# Substitutions in a minibinder against a Chloroflexota protein

The starting design is a 66-residue minibinder that lays one strand alongside a target strand and sets three helices against the neighbouring surface. Its target is a gamma-butyrobetaine hydroxylase-like N-terminal domain-containing protein from Chloroflexota. All structures and binding outcomes here are computed predictions, not laboratory measurements.

Target sequence: MRPTSITADRTKAILTITWDDGETSELPFKLLSDMCPCATCNEERNNPDPLKIIRPRSYELEAINPVGNYAISIMWRGGCRFGIYSWEYLREMADLLRGNASGDG

Starting design: SNILTMKLDEKKMEEFVKKYPKEEKEFLKKAEEYQKGKLPPEEFEKAMKEYVKLMKEFMGFEEQDN

Predicted structure:
Amino acid sequence: MRPTSITADRTKAILTITWDDGETSELPFKLLSDMCPCATCNEERNNPDPLKIIRPRSYELEAINPVGNYAISIMWRGGCRFGIYSWEYLREMADLLRGNASGDG
Amino acid sequence: SNILTMKLDEKKMEEFVKKYPKEEKEFLKKAEEYQKGKLPPEEFEKAMKEYVKLMKEFMGFEEQDN
């Protein structure tokens, strides 16, 4: 599954992905930033220490660039700059969001 | 601008890989190692800056930093 186009709308704070199977996904910037897959962000998310230092997250898009033929990088203004979001990861996020929106229990 | 669209032309991405096979392979390996926590962030940042510069020049993207 590969995207054919990716559109970032800074006003709506939504990333829209058109996939080669004809589906379209809408991913909020908040979700993308909160679920950044980089090692540092993942470690913070999984750290059980109640006294851990939590740095503020940015939801302002600075840049998006392709990485190889399998991912994009997303840089958040004043936030994480090392997130590499594979097509598989983006599709998984999109499918989970669609499933939750459908309300299947 | 408030709307940024990236067209991901599979043919042009294949052309990039054919033109820069060593650079693409090396960066993808470093990206994988970084995501698994096996590469220091400063090494990954250097690799990403070099790769992004090459990709931007080849793909012609306008949202580039100076």

Binder N2, L4, M6 and L8 form backbone hydrogen bonds with target R10, A8, I6 and T4, respectively. The binder's M6 side chain rests against target I64, N65 and P66, and its E10 forms a salt bridge with target R2. The binder's second and third helices cover a largely hydrophobic surface that includes target V67, Y70, F82 and I84.

Each mutant is made from, and compared with, the best design so far.

## 1. N2E

N2E leaves predicted affinity about level. The binder trades a hydrogen bond to target T11 for packing against target R10, while its backbone bond to R10 persists. That bond needs no particular side chain, which may explain the tolerance. N2 stays.

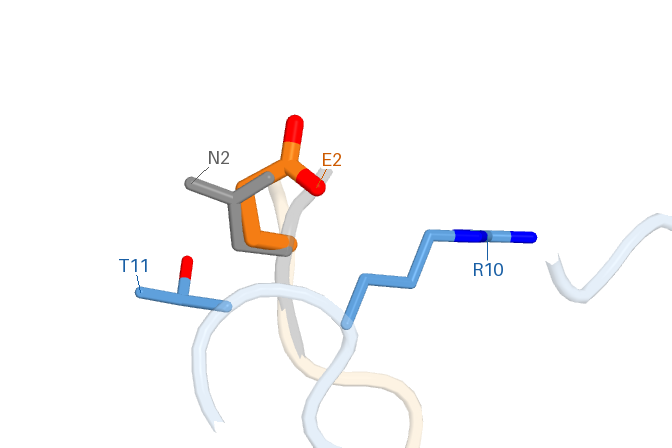
N2E beside target R10 and T11, with the old side chain gray, the new one orange and target residues blue. The close-ups each come from a single predicted structure, whose polar contacts are dashed; the text counts only contacts that most of the models share.

## 2. L28R

With L28R, the target is expected to be held more tightly. Both side chains lie against target Y70 from the second helix, but arginine can offer the aromatic ring a positive charge as well as a hydrocarbon stem. New contacts elsewhere may also contribute: binder V17 meets target N69, and binder Q35 hydrogen-bonds to the backbone of target A39. R28 is carried forward.

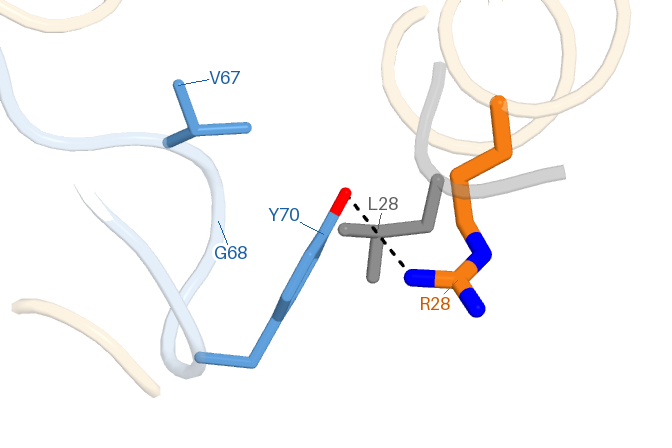
L28R with target V67, G68 and Y70.

## 3. Q35V

My read of the prediction for Q35V is a probable loss in affinity. In the second helix, glutamine contacts target C38 and A39 and bonds to the A39 backbone. Valine only grazes A39 and has no polar side-chain group to replace that bond, a likely reason for the loss. Q35 stays.

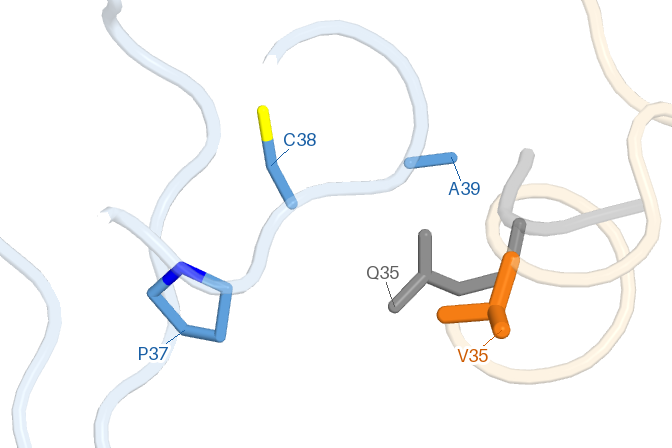
Q35V with target P37, C38 and A39.

## 4. M6Q

If M6Q is made, predicted binding is far poorer. This strand residue keeps its backbone pairing with target I6, but exchanges packing against target I6, I64 and N65 for a hydrogen bond to the I64 backbone. The new bond apparently cannot repay the cost of placing a polar amide in hydrophobic surroundings. M6 stays.

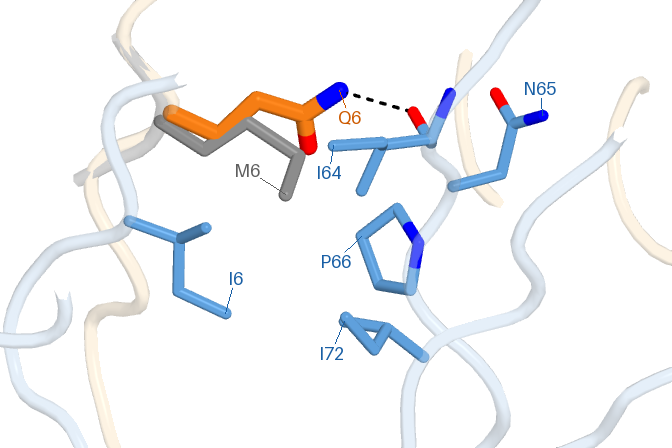
M6Q with target I6, I64, N65, P66 and I72.

## 5. E24N

Modelled with the target, E24N seems a weaker binder. Glutamate in the second helix only brushes target G68 and Y70, and asparagine brushes G68, so direct contacts explain little. Removing the charge may act indirectly, as the bond from binder Q35 to target A39 and the packing of binder M13 against target W87 both disappear. E24 stays.

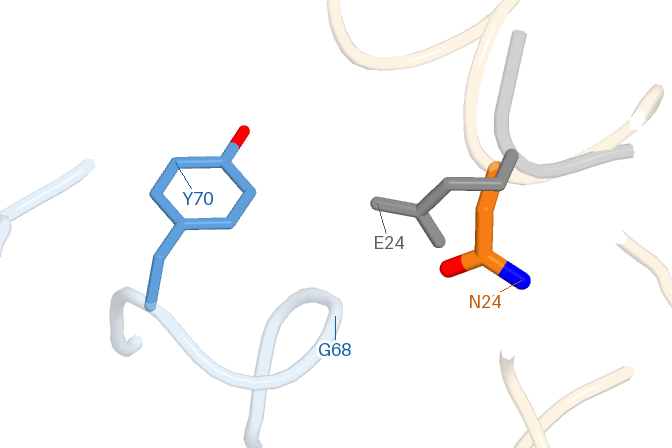
E24N with target G68 and Y70.

## 6. F27Y

F27Y lowers predicted affinity. Phenylalanine in the second helix touches target V67 and I84, whereas tyrosine retains only V67, and binder M48 also loses contact with target I84. The added hydroxyl may fit poorly on this nonpolar patch. F27 stays.

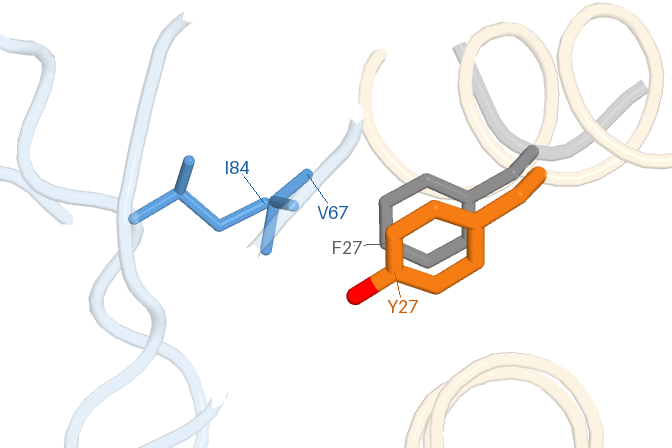
F27Y with target V67 and I84.

## 7. A31W

Should A31W be adopted, the predicted hold on the target tightens. Alanine in the second helix scarcely reaches target I84, while tryptophan spans target Y70 and I84. Its broad ring plausibly fills space that a methyl group leaves empty. Binder E24 also gains a hydrogen bond to target Y70. W31 is carried forward.

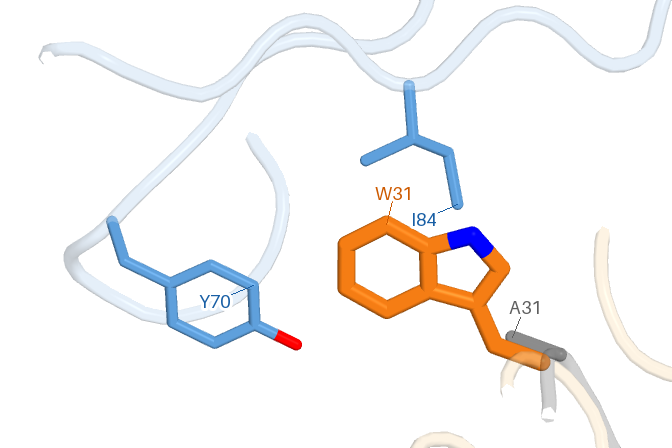
A31W with target Y70 and I84.

## 8. Y34F

I read Y34F as a probable gain in computed affinity. The ring, on the second helix, remains against target F82 but gives up its hydrogen bond to target T40. Binder W31 exchanges target Y70 for C38, and binder E24 loses its bond to Y70. Perhaps burying the hydroxyl costs more than its bond returns, though the contacts do not settle this. F34 is carried forward.

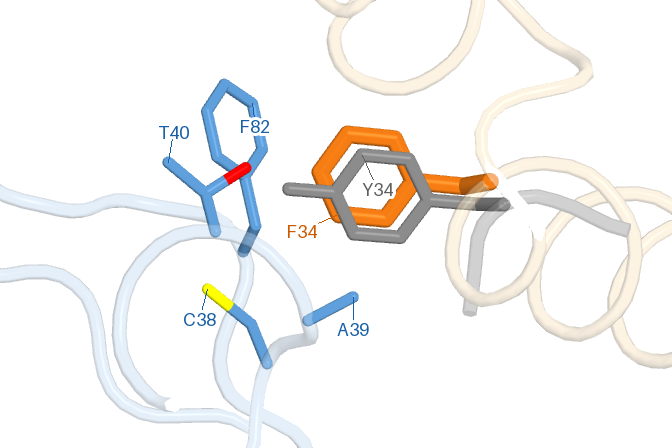
Y34F with target C38, A39, T40 and F82.

## 9. S1M

If S1M is made, binding is expected to be poorer. At the binder's N terminus, serine makes a backbone hydrogen bond to target R10, which methionine hardly contacts. The larger side chain may shift the chain end out of bonding position. S1 stays.

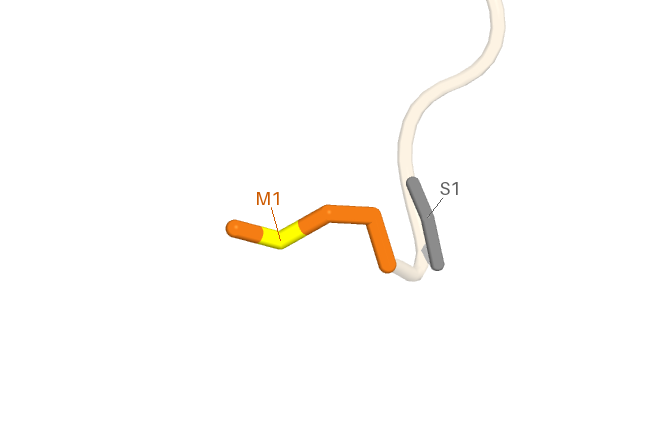
S1M, with no target residue close enough to be drawn.

## 10. M48L

In the modelled complex, M48L appears to bind more strongly. Methionine in the third helix contacts target S73, F82 and I84, while leucine sits against target S73 and M75. Elsewhere, binder W31 returns from target C38 to Y70, binder E45 meets target R81, and binder N66 gains a backbone hydrogen bond to target R77. The shorter, branched side chain may let the helices settle better. L48 is carried forward.

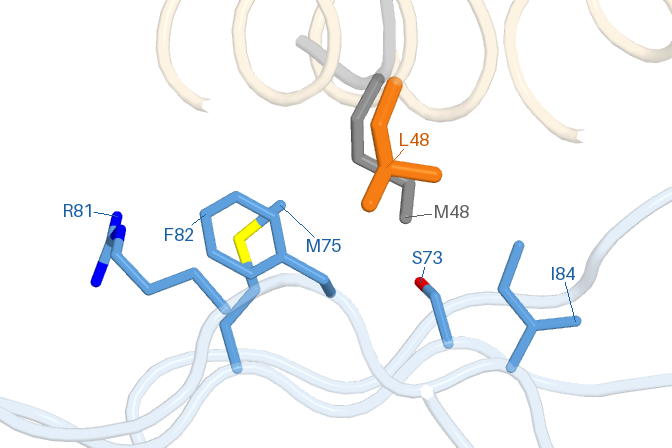
M48L with target S73, M75, R81, F82 and I84.

## 11. M6L

M6L gives roughly unchanged predicted affinity. Leucine preserves the strand's backbone bond to target I6 and its packing against target I64 and N65, swapping side-chain contact with I6 for target P66. Set beside M6Q, this suggests that hydrophobic character matters more here than exact shape. M6 stays.

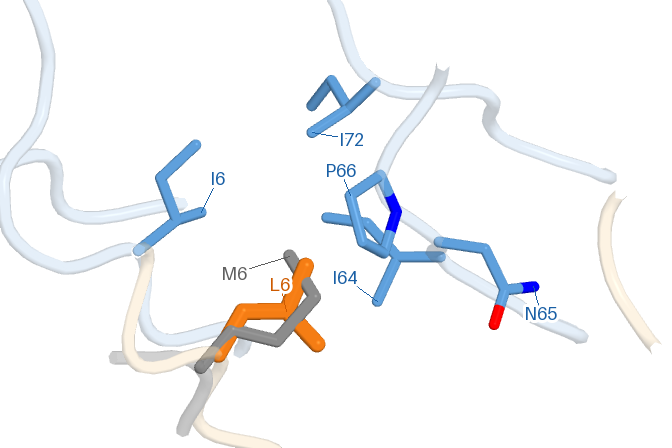
M6L with target I6, I64, N65, P66 and I72.

## 12. E62Y

With E62Y, the target is predicted to be held about equally tightly. Neither residue makes a lasting target contact from the binder's C-terminal tail, so the aromatic ring presumably has little to add. E62 stays.

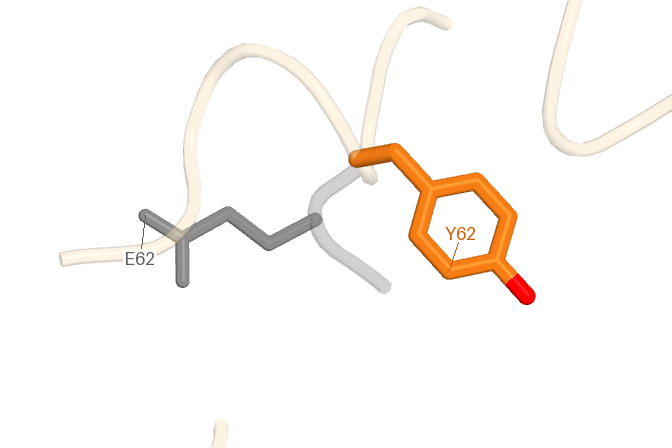
E62Y, with no target residue near enough to be shown.

## 13. Q35H

My read on Q35H is a likely drop in modelled affinity. Histidine still touches target A39 but loses the bond to its backbone, along with contact with target C38. Valine loses these too, suggesting that glutamine's reach and amide geometry suit this spot. Q35 stays.

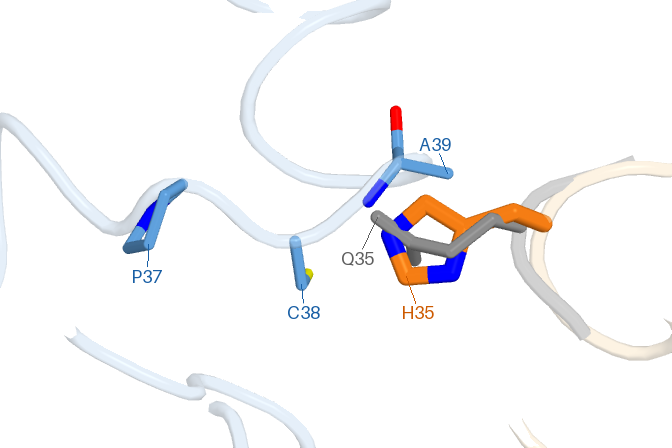
Q35H with target P37, C38 and A39.

## 14. E14D

If E14D is made, predicted binding is comparable. Glutamate in the first helix only skims target N69, whereas aspartate hydrogen-bonds to it and forms a salt bridge with target R2. These bonds may do little more than replace interactions with water. E14 stays.

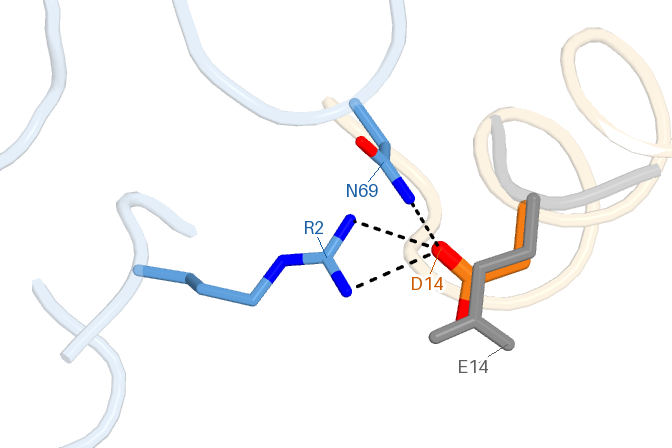
E14D with target R2 and N69.

## 15. E24D

Modelled in complex, E24D seems much the same as a binder. Both acids make only glancing contact with target G68 and Y70. Aspartate is tolerated where the similarly sized asparagine is not, which points to a role for negative charge, although the two mutants come from different parent designs. E24 stays.

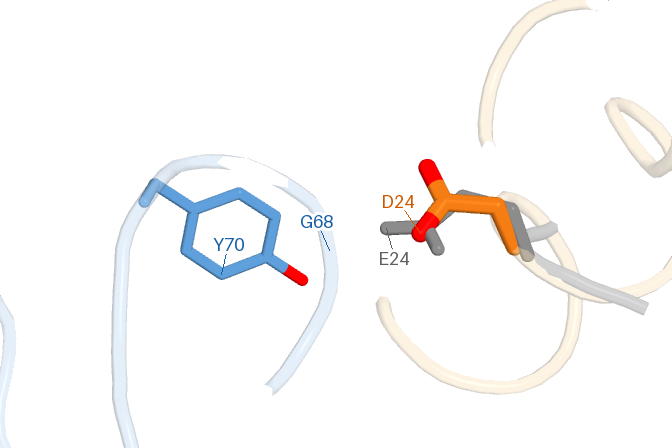
E24D with target G68 and Y70.

## 16. I3T

I3T comes out near parity in predicted affinity. Isoleucine on the binder's strand leans on target D9, while threonine lightly brushes target T7, A8 and D9. Both are beta-branched residues suited to strands, which may matter more than that packing. I3 stays.

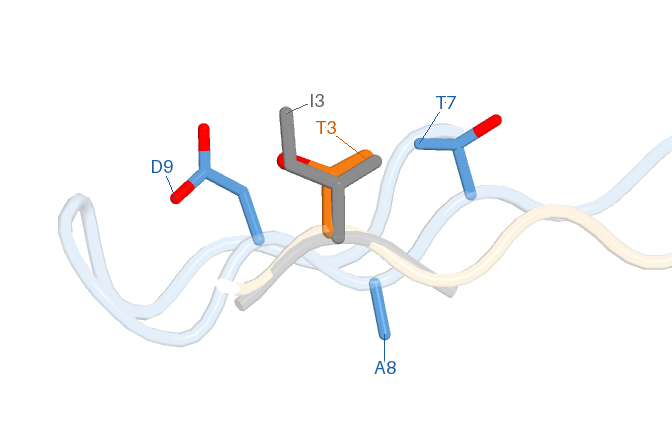
I3T with target T7, A8 and D9.

## The final design

The best design overall carries L28R, A31W, Y34F and M48L. It is predicted to bind far better than the starting design, and its interface is modelled with confidence.

Final sequence: SNILTMKLDEKKMEEFVKKYPKEEKEFRKKWEEFQKGKLPPEEFEKALKEYVKLMKEFMGFEEQDN

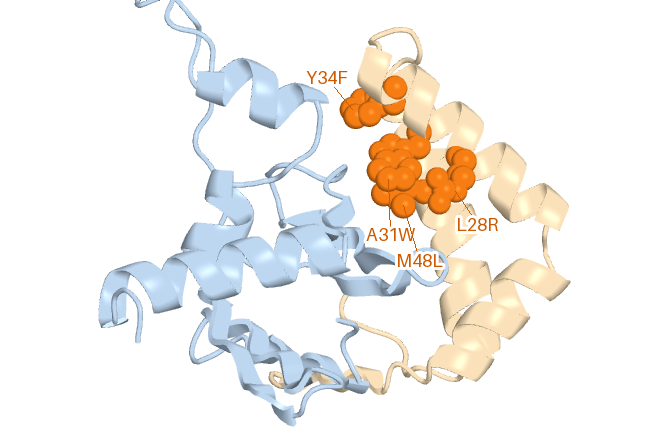
The whole final complex, with the target pale blue, the binder pale orange and the side chains that differ from the start as orange spheres.

## What this target wants from a binder

The predictions favor a strand paired with target T4 through R10, backed by closely fitting helices. On that strand, binder position 6 needs a hydrophobic side chain such as methionine or leucine, and serine is preferred to methionine at the N terminus.

On the binder's helices, they favor R28 against target Y70, aromatic F27 and W31 over target I84, F34 against target F82, and compact, nonpolar L48 beside target S73 and M75. Binder position 35 does best with glutamine reaching the backbone of target A39, and binder position 24 appears to prefer an acid.

Above all, the predictions argue against a polar amide at binder position 6. They also disfavor ring hydroxyls at 27 and 34, and valine or histidine at 35. The substitutions tried at binder positions 2, 3, 14 and 62 make little predicted difference, even where they add polar contacts.